The target is a YokE-like PH domain-containing protein from Clostridium.

Target sequence: MSNLLNQDDKLESIAALQEFCFACKNNHGAITVNIDILFRKGRKLAFTCSAPIVIGSNSAIYIMWEEAGYTQEQFREIDLYGVYYSEYVKMKYLKTKKILEINSSDSNKIIRIYAKDTNN

Starting antibody Fv: VH: EVQLVESGGGLVQPGGSLRLSCAASGYTLTYSFMNWVRQAPGKGLEWVGMIYPAASITRYNQKFKDRFTISVDKSKNTLYLQMNSLRAEDTAVYYCARIDIDNPYPPFDYWGQGTLVTVSS VL: DIQMTQSPSSLSASVGDRVTITCRASKTIRRFLAWYQQKPGKAPKLLIYSASTLQSGVPSRFSGSGSGTDFTLTISSLQPEDFATYYCQQSYSLPFTFGQGTKVEIK

Modelled complex:
């Protein structure tokens, strides 16, 4: 039962969120993004949705599930949370596709969040 | 320096309404989660709800859904709590509190001094 | 909702005593736990977040430990200014919830 990342994973997650934030041209407003939810076991697609997100620099990402039409009961029941912290949750930035992947060991879901494509 | 100052508390009859204000200074509340937390006399703390002002995104403790509304006037840097259909059990000190989104842990890092609401016949 | 239960509800102690307060969550909150100090007529003041991280400006005699469901606040040597009520709070899921408080009184 460890909720804390080791140092290498922590640094990778911080960097991943930072790269994703930059790719989104984040100005601390809410931005609406496409999200894929995968089952952790087997990594099969469970569902897709769009939701507003707020990115706290390189420290946290907030996902506004209720604004996407999901009740609190619905997303809690399937191990989704309103916030993920880069120091506690594995994150990877898939640079080619501009995807932030969130993989919490305590969840049965993996979250893939797509950056908006901006040609800059 | 960050300061939060609540006002608007007072005595109100059951079924009445009241609007609380929380004036923020020393920072712009636009890019933080601003919260209301209450404390009944001699009791513990209870989270009421929060708003992210930049996007007008709100979250409520379901206990207060449909009776309480949180809003912000960004030009006045002020948070509001509109309370309707008040009941005796709503008697409490109401605090505003901040979560800084740039802090990796979202504790309530700054609190106002609180404003007392008394609901009594 | 995640219920937070503190123990004891109150305690009496003398200056210099080691004080331990526990907090139990009704389900895992990982390390998303904060401790607050509140003096009469004042707002709560953040002491510790993420279970064990000391907030800036808080004396080192305060420490926190635990993860999952069981958490502890320790004051290694109680000072006169530490007589107050202490609350734990989870930020793992909405609604955010607090323990009922532990009052630390002068013996």
């Amino acid at each position: 039962m460890s909720n804390l990342l080791n140092q290498d994973d922590k640094l990778e997650s911080i960097a991943a969120l930072q790269e994703f934030c930059f790719a989104c041209k984040n100005n601390h407003g809410a931005i609406t993004v496409n999200i894929d939810i995968l089952f952790r076991k087997g990594r099969k697609l469970a569902f897709t949705c769009s939701a507003p997100i707020v990115i706290g620099s390189n420290s946290a990402i907030y996902i506004m599930w209720e604004e996407a039409g999901y009740t609190q009961e619905q997303f809690r029941e399937i191990d989704l949370y309103g916030v993920y912290y880069s120091e506690y949750v594995k994150m990877k930035y898939l640079k080619t596709k501009k995807i932030l992947e969130i993989n919490s060991s305590d969840s049965n879901k993996i979250i893939r969040i797509y950056a908006k494509d901006t040609n800059n | 320096e960050v300061q939060l100052v609540e006002s608007g508390g007072g005595l109100v009859q059951p079924g009445g309404s009241l609007r609380l204000s929380c004036a923020a200074s020393g920072y712009t509340l636009t890019y933080s989660f601003m919260n209301w937390v209450r404390q009944a006399p001699g009791k513990g703390l209870e989270w009421v709800g929060m708003i992210y002002p930049a996007a007008s995104i709100t979250r409520y403790n379901q206990k207060f859904k449909d009776r309480f509304t949180i809003s912000v006037d960004k030009s006045k840097n002020t948070l509001y709590l509109q309370m309707n259909s008040l009941r005796a059990e709503d008697t409490a000190v109401y605090y505003c509190a901040r979560i800084d989104i740039d802090n990796p842990y979202p504790p309530f890092d700054y609190w106002g001094q609180g404003t007392l609401v008394t609901v009594s016949s | 909702d995640i219920q937070m239960t503190q123990s004891p509800s109150s305690l009496s102690a003398s200056v210099g005593d080691r004080v331990t307060i526990t907090c139990r969550a009704s389900k895992t909150i990982r390390r998303f736990l904060a401790w607050y100090q509140q003096k009469p007529g004042k707002a709560p003041k953040l002491l510790i977040y993420s279970a064990s991280t000391l907030q800036s400006g808080v004396p080192s005699r305060f420490s926190g430990s635990g993860s999952g469901t069981d958490f502890t606040l320790t004051i290694s040597s109680l000072q006169p200014e530490d007589f107050a009520t202490y609350y734990c709070q989870q930020s793992y899921s909405l609604p955010f919830t607090f323990g009922q408080g532990t009052k630390v009184e002068i013996k």

All structures and binding effects here come from computation rather than experiment.

Start with heavy p.Tyr31Phe, light p.Tyr92Pro and light p.Leu94Arg, numbered sequentially along each chain. Heavy Tyr31 rests on target His28, while in CDR-L3, Tyr92 lies against target Tyr81 and the Leu94 backbone hydrogen-bonds to target Gln72. Consider this combination, which is predicted to improve binding and becomes the parent sequence. Phe31 and Pro92 keep the same partners. Arg94 hydrogen-bonds to the backbone of target Ile63 and Trp65, lies along Met64 and forms a salt bridge with Glu67. A long, positively charged side chain plausibly suits these carbonyls and acids better than leucine, although the credit belongs to the edits together.

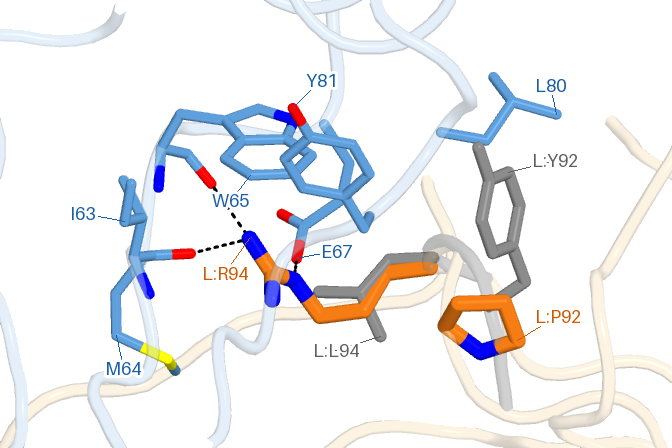
Light p.Leu94Arg and p.Tyr92Pro near target Ile63, Met64, Glu67 and Tyr81, with old side chains gray, new ones orange and target residues blue. Dashes in these pictures mark polar contacts in a single prediction; the discussion ignores those that don't recur across predictions.

Next come heavy p.Phe33Tyr and p.Asp102Ser. Phe33, in CDR-H1, sits against target Val54, Tyr62 and Met64, and Asp102, in CDR-H3, hydrogen-bonds to the backbone of target Ser57. Versus the parent sequence, this variant is predicted to be much the weaker binder. No reliable pose emerges. A hydroxyl may be unwelcome on that hydrophobic patch, or serine may be too short to replace the aspartate.

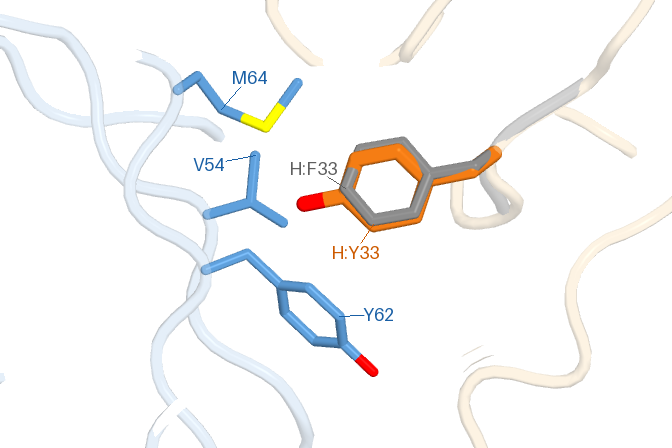
Heavy p.Phe33Tyr, overlaid on the parent pose, beside target Val54, Tyr62 and Met64.

Heavy p.Pro104Val and light p.Ser93His change lightly engaged residues: Pro104 grazes target Tyr62 and Tyr85, and Ser93 grazes target Leu80. As modeled, the pair appears to impair binding severely. Val104 settles against both tyrosines and His93 against target Arg76 and Tyr81, but the binder shifts, separating heavy Phe33 from target Val54 and heavy Arg59 from target Met64. Those losses may outweigh the local gains.

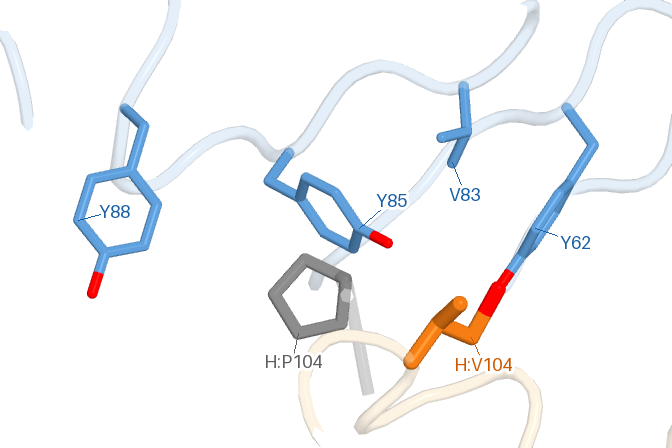
Heavy p.Pro104Val with target Tyr62, Val83, Tyr85 and Tyr88.

Now take light p.Arg31Ser and p.Pro92Tyr. In the parent sequence, Arg31 has no consistent partner and Pro92 rests on target Tyr81. If these edits are made, the binder is expected to bind far worse. The restored tyrosine meets target Arg76 in an altered pose, and heavy Arg59 again loses target Met64. Proline's rigid ring may help hold CDR-L3 in a suitable shape.

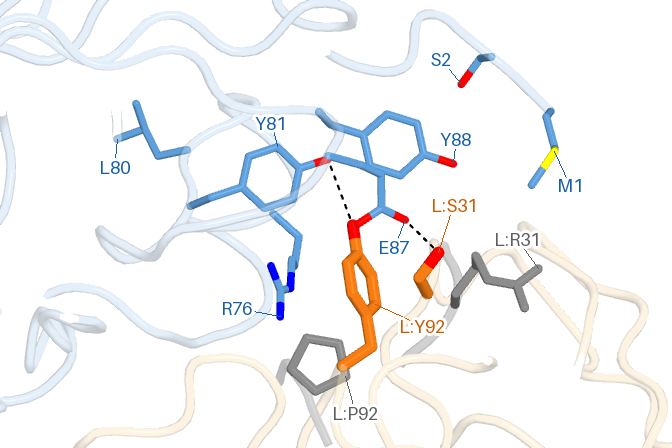
Light p.Pro92Tyr and p.Arg31Ser with target Arg76, Tyr81 and Tyr88.

Another design pairs heavy p.Phe31Ser with light p.Ser93Ala. Phe31 lies on target His28, while Ser93 only brushes target Leu80. Versus the parent sequence, this design is predicted to bind far worse. Its placement is too uncertain to read contacts from. Losing the ring against His28 is a reasonable suspect, but the alanine could also matter.

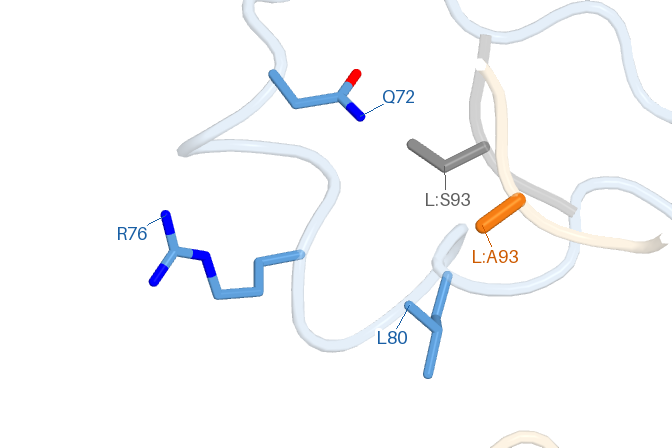
Light p.Ser93Ala near target Gln72, Arg76 and Leu80.

Heavy p.Ile57Val shortens a CDR-H2 residue touching target Pro52 and Met64, while heavy p.Asp102Tyr replaces the hydrogen-bond partner of target Ser57. With both in place, the modeled binder greatly underperforms the parent sequence. It has no dependable pose. Valine may cover the hydrophobic surface less well, and tyrosine may be too bulky for the small polar site.

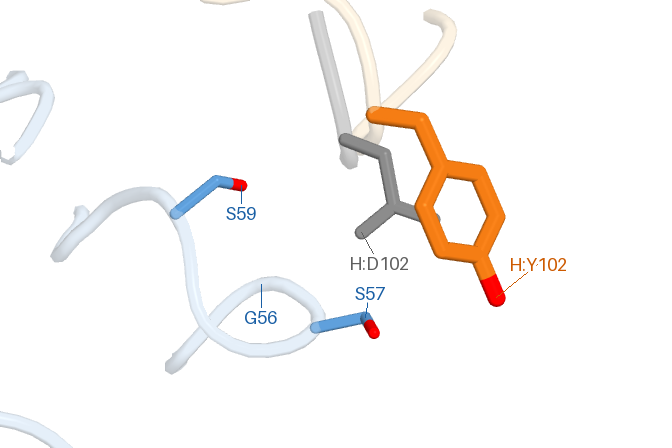
Heavy p.Asp102Tyr, overlaid on the parent pose, beside target Gly56, Ser57 and Ser59.

The next design combines heavy p.Phe31Tyr with light p.Pro92Tyr and p.Pro95Ser. Phe31 contacts target His28, Pro92 contacts target Tyr81, and Pro95 has no regular partner. Consider this set, which is computed to worsen binding sharply. The tyrosines keep those partners, but heavy Phe33 loses target Val54 and heavy Arg59 loses target Met64. Light Arg94 is still present, so it apparently cannot secure the earlier gain regardless of its surroundings. The nearby prolines may help position it.

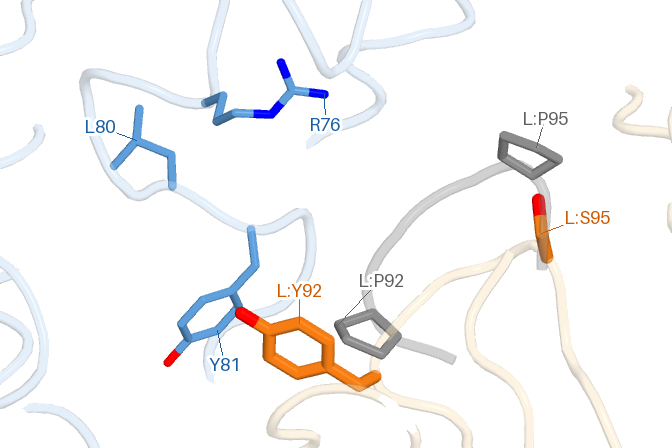
Light p.Pro92Tyr and p.Pro95Ser with target Arg76, Leu80 and Tyr81.

Heavy p.Phe33Leu comes with light p.Arg30Phe. Phe33 covers target Val54, Tyr62 and Met64, and Arg30, in CDR-L1, forms a salt bridge with target Asp106. Versus the parent sequence, this variant is expected to be a far weaker binder. The prediction cannot place it with confidence. Phenylalanine cannot pair with an acid as arginine does, and leucine may be a poor substitute for a flat ring.

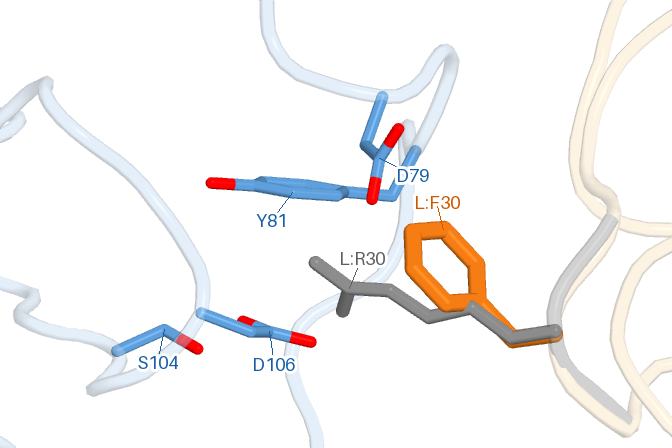
Light p.Arg30Phe, overlaid on the parent pose, near target Tyr81, Ser104 and Asp106.

Now try heavy p.Phe31Ser and p.Asn103Arg with light p.Pro92Leu. Phe31 and Pro92 touch target His28 and Tyr81 respectively, while Asn103 makes no lasting contact. What is modeled here appears to impair binding greatly. Ser31 loses His28, Leu92 only skims Tyr81, and Arg103 hardly reaches target Tyr62 and Tyr85. The pose moves, and light Arg94 lets go of target Ile63 and Met64. The design seems to surrender useful packing for little return.

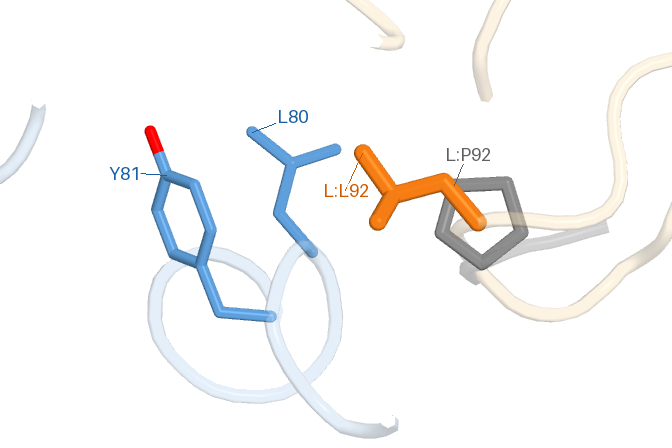
Light p.Pro92Leu beside target Leu80 and Tyr81.

Heavy p.Ala55Gly removes a methyl group resting on target Ala30, and heavy p.Pro106Asp changes a CDR-H3 residue with no stable contact. If both edits are made, the binder is predicted to bind worse, though the drop is milder than the preceding ones. Gly55 scarcely meets Ala30, while Asp106 hydrogen-bonds to target Tyr62 and Tyr85. The binder shifts and gives up packing at target Val54 and Pro52, which the new bonds apparently do not repay.

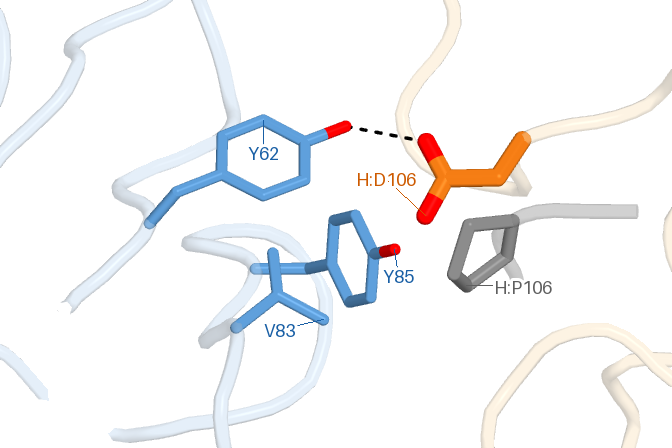
Heavy p.Pro106Asp with target Tyr62, Val83 and Tyr85.

Heavy p.Phe31Met and p.Pro104Tyr replace the ring on target His28 and the proline at the edge of target Tyr62 and Tyr85. Versus the parent sequence, the pair is computed to bind much worse. There is no trustworthy pose, but tyrosine could crowd the target's rings or change the shape of CDR-H3.

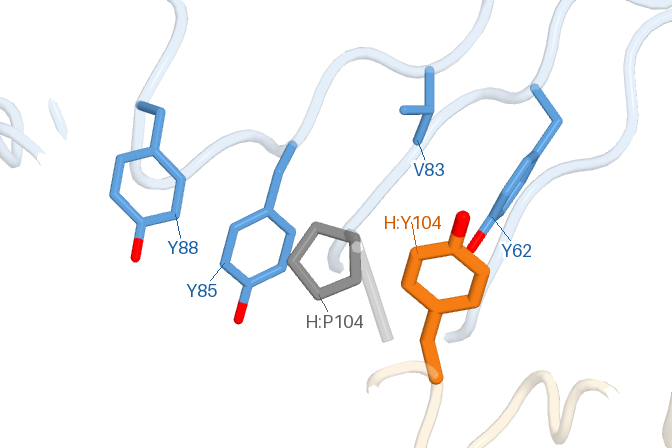
Heavy p.Pro104Tyr, overlaid on the parent pose, among target Tyr62, Tyr85 and Tyr88.

Next are heavy p.Phe33Ala and light p.Pro95Tyr. Phe33 lies on target Val54, Tyr62 and Met64, whereas Pro95 has no persistent contact. With these edits in place, the binder is predicted to fall far short of the parent sequence. Its position is unresolved. Alanine probably leaves the hydrophobic patch uncovered, and replacing the proline may also disturb CDR-L3.

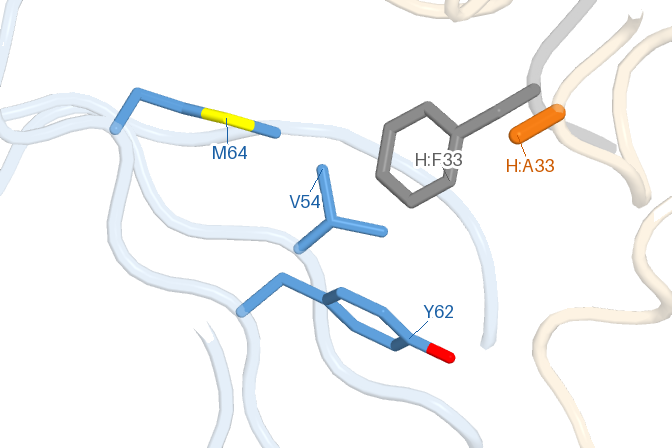
Heavy p.Phe33Ala with target Val54, Tyr62 and Met64.

Light p.Ser52Gln and p.Thr53Ser alter neighboring CDR-L2 residues, neither in regular contact with the target. Consider this pair, which is predicted to improve binding and is carried forward into the parent sequence. Neither new residue makes a regular contact either, although heavy Pro104 now sits against target Tyr62. An indirect effect is possible, but the contacts do not really explain the gain.

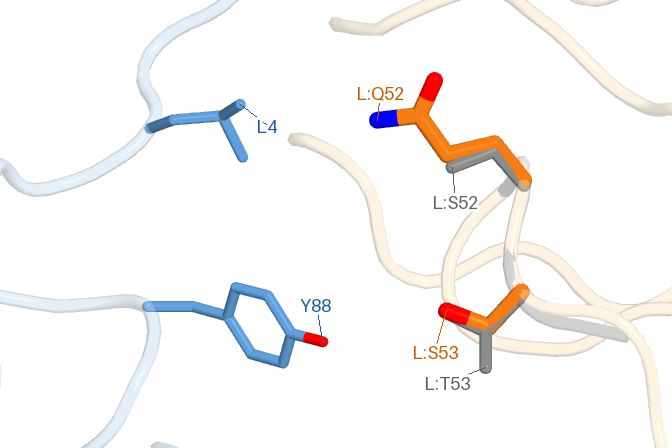
Light p.Ser52Gln and p.Thr53Ser with target Leu4 and Tyr88.

On that background come heavy p.Pro104Arg and light p.Ser50Thr. Pro104 nestles among target Ser59, Ala60, Tyr62 and Tyr85, while Ser50 has no consistent partner. When modeled, this combination appears to impair binding severely. No convincing pose is found. Valine, tyrosine and arginine at heavy 104 all accompany large predicted losses, suggesting that compact, rigid proline suits the spot, though none is tested alone.

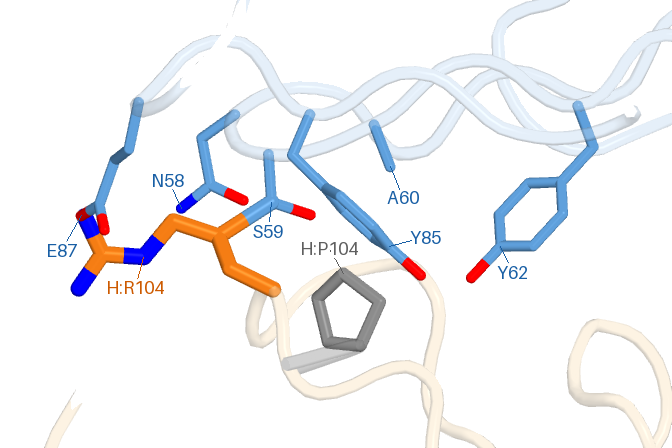
Heavy p.Pro104Arg among target Ser59, Ala60, Tyr62 and Tyr85.

Take heavy p.Phe31Tyr with light p.Arg94Phe. Phe31 touches target His28, and Arg94 hydrogen-bonds to the backbone of target Ile63 while lying along Met64. If these edits are made, the binder is expected to bind far worse. Tyr31 keeps His28, but Phe94 contacts target Gln72, as the original leucine did. Heavy Arg59 also loses its bond to the target Met64 backbone. A likely contributor is that phenylalanine's side chain cannot donate a hydrogen bond.

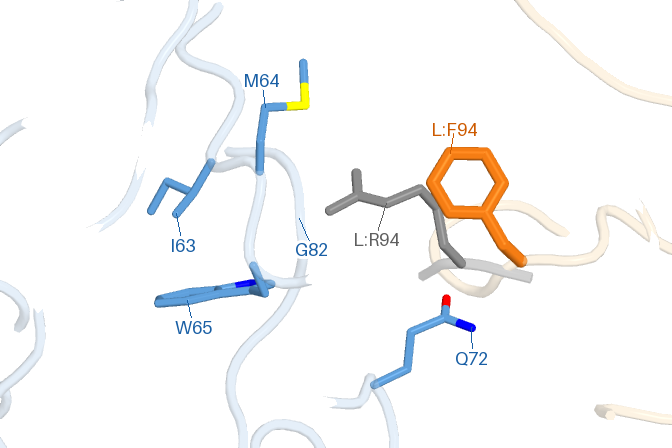
Light p.Arg94Phe near target Ile63, Met64, Trp65 and Gln72.

Another design joins heavy p.Asp102Ser to light p.Arg30Leu and p.Ser50Leu. Asp102 hydrogen-bonds to target Ser57, Arg30 engages target Tyr81, Ser104 and Asp106, and Ser50 has no firm contact. Versus the parent sequence, this design is predicted to bind much worse. Its pose is unreliable, but leucine can supply neither arginine's salt bridge nor its hydrogen bond, which may explain part of the loss.

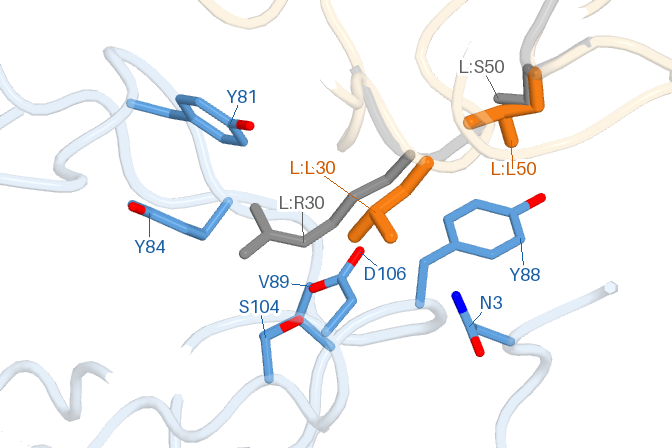
Light p.Arg30Leu and p.Ser50Leu, overlaid on the parent pose, with target Tyr81, Tyr88, Ser104 and Asp106.

Heavy p.Phe31Tyr and light p.Pro92His change the residues lying on target His28 and Tyr81. Pro92 also shares a backbone hydrogen bond with target Gly82. With these edits in place, the modeled binder greatly underperforms the parent sequence. Both new rings keep their packing partners, but the Gly82 bond disappears and the binder shifts, losing contacts at target Val54 and Pro52. This again suggests a shaping role for proline, though the added hydroxyl at heavy 31 could contribute.

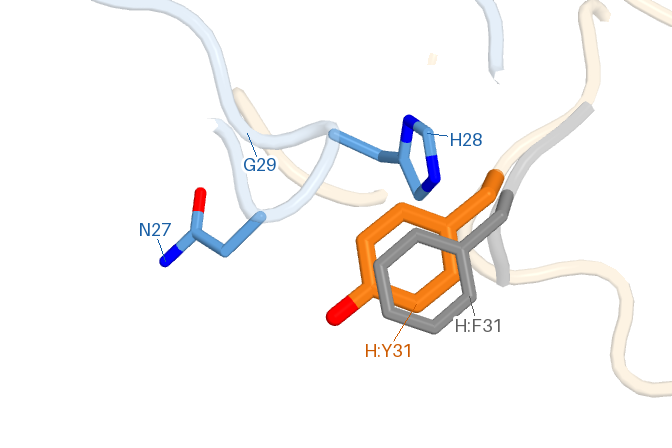
Heavy p.Phe31Tyr beside target Asn27, His28 and Gly29.

The best design overall carries heavy p.Tyr31Phe and light p.Ser52Gln, p.Thr53Ser, p.Tyr92Pro and p.Leu94Arg. It is predicted to bind far better than the starting antibody, and its interface is modeled with confidence.

Final sequence: VH: EVQLVESGGGLVQPGGSLRLSCAASGYTLTFSFMNWVRQAPGKGLEWVGMIYPAASITRYNQKFKDRFTISVDKSKNTLYLQMNSLRAEDTAVYYCARIDIDNPYPPFDYWGQGTLVTVSS VL: DIQMTQSPSSLSASVGDRVTITCRASKTIRRFLAWYQQKPGKAPKLLIYSAQSLQSGVPSRFSGSGSGTDFTLTISSLQPEDFATYYCQQSPSRPFTFGQGTKVEIK

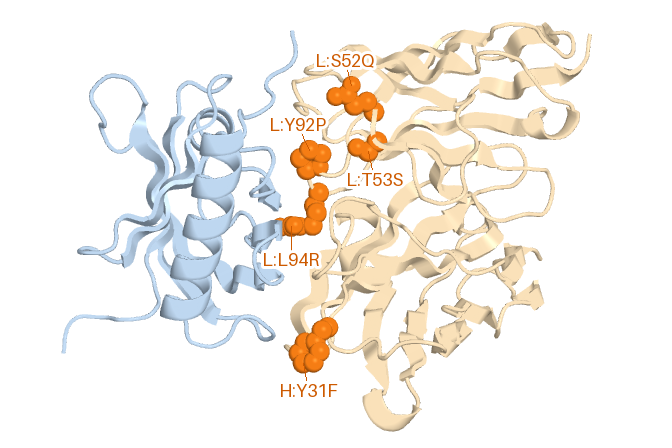
The whole final complex, with the target pale blue, the binder pale orange and side chains that differ from the start as orange spheres.

So what does this target want? Every design changes several residues, so preferences at single positions are inferences. On the heavy chain, the predictions favor phenylalanine at 31 against target His28, and Phe33 with Ile57 over the hydrophobic surface of target Pro52, Val54, Tyr62 and Met64. In CDR-H3 they favor Asp102 beside target Ser57 and compact Pro104 against target Tyr62 and Tyr85. Heavy Tyr52, Arg59, Ile101 and Tyr105 and light Phe32 also carry the modeled interface, but are never varied.

On the light chain, the predictions favor arginine at 30 for target Asp106, proline at 92 against target Tyr81, and arginine at 94 to reach the backbone of target Ile63. Light Gln52 with Ser53 is also favored, for unclear reasons.

The predictions argue against shrinking the heavy-chain phenylalanines, replacing the CDR3 prolines, or swapping light Arg30 or Arg94 for hydrophobic residues. They also disfavor new local contacts that come at the cost of the overall fit, especially when heavy Arg59 loses its hydrogen bond to the backbone of target Met64.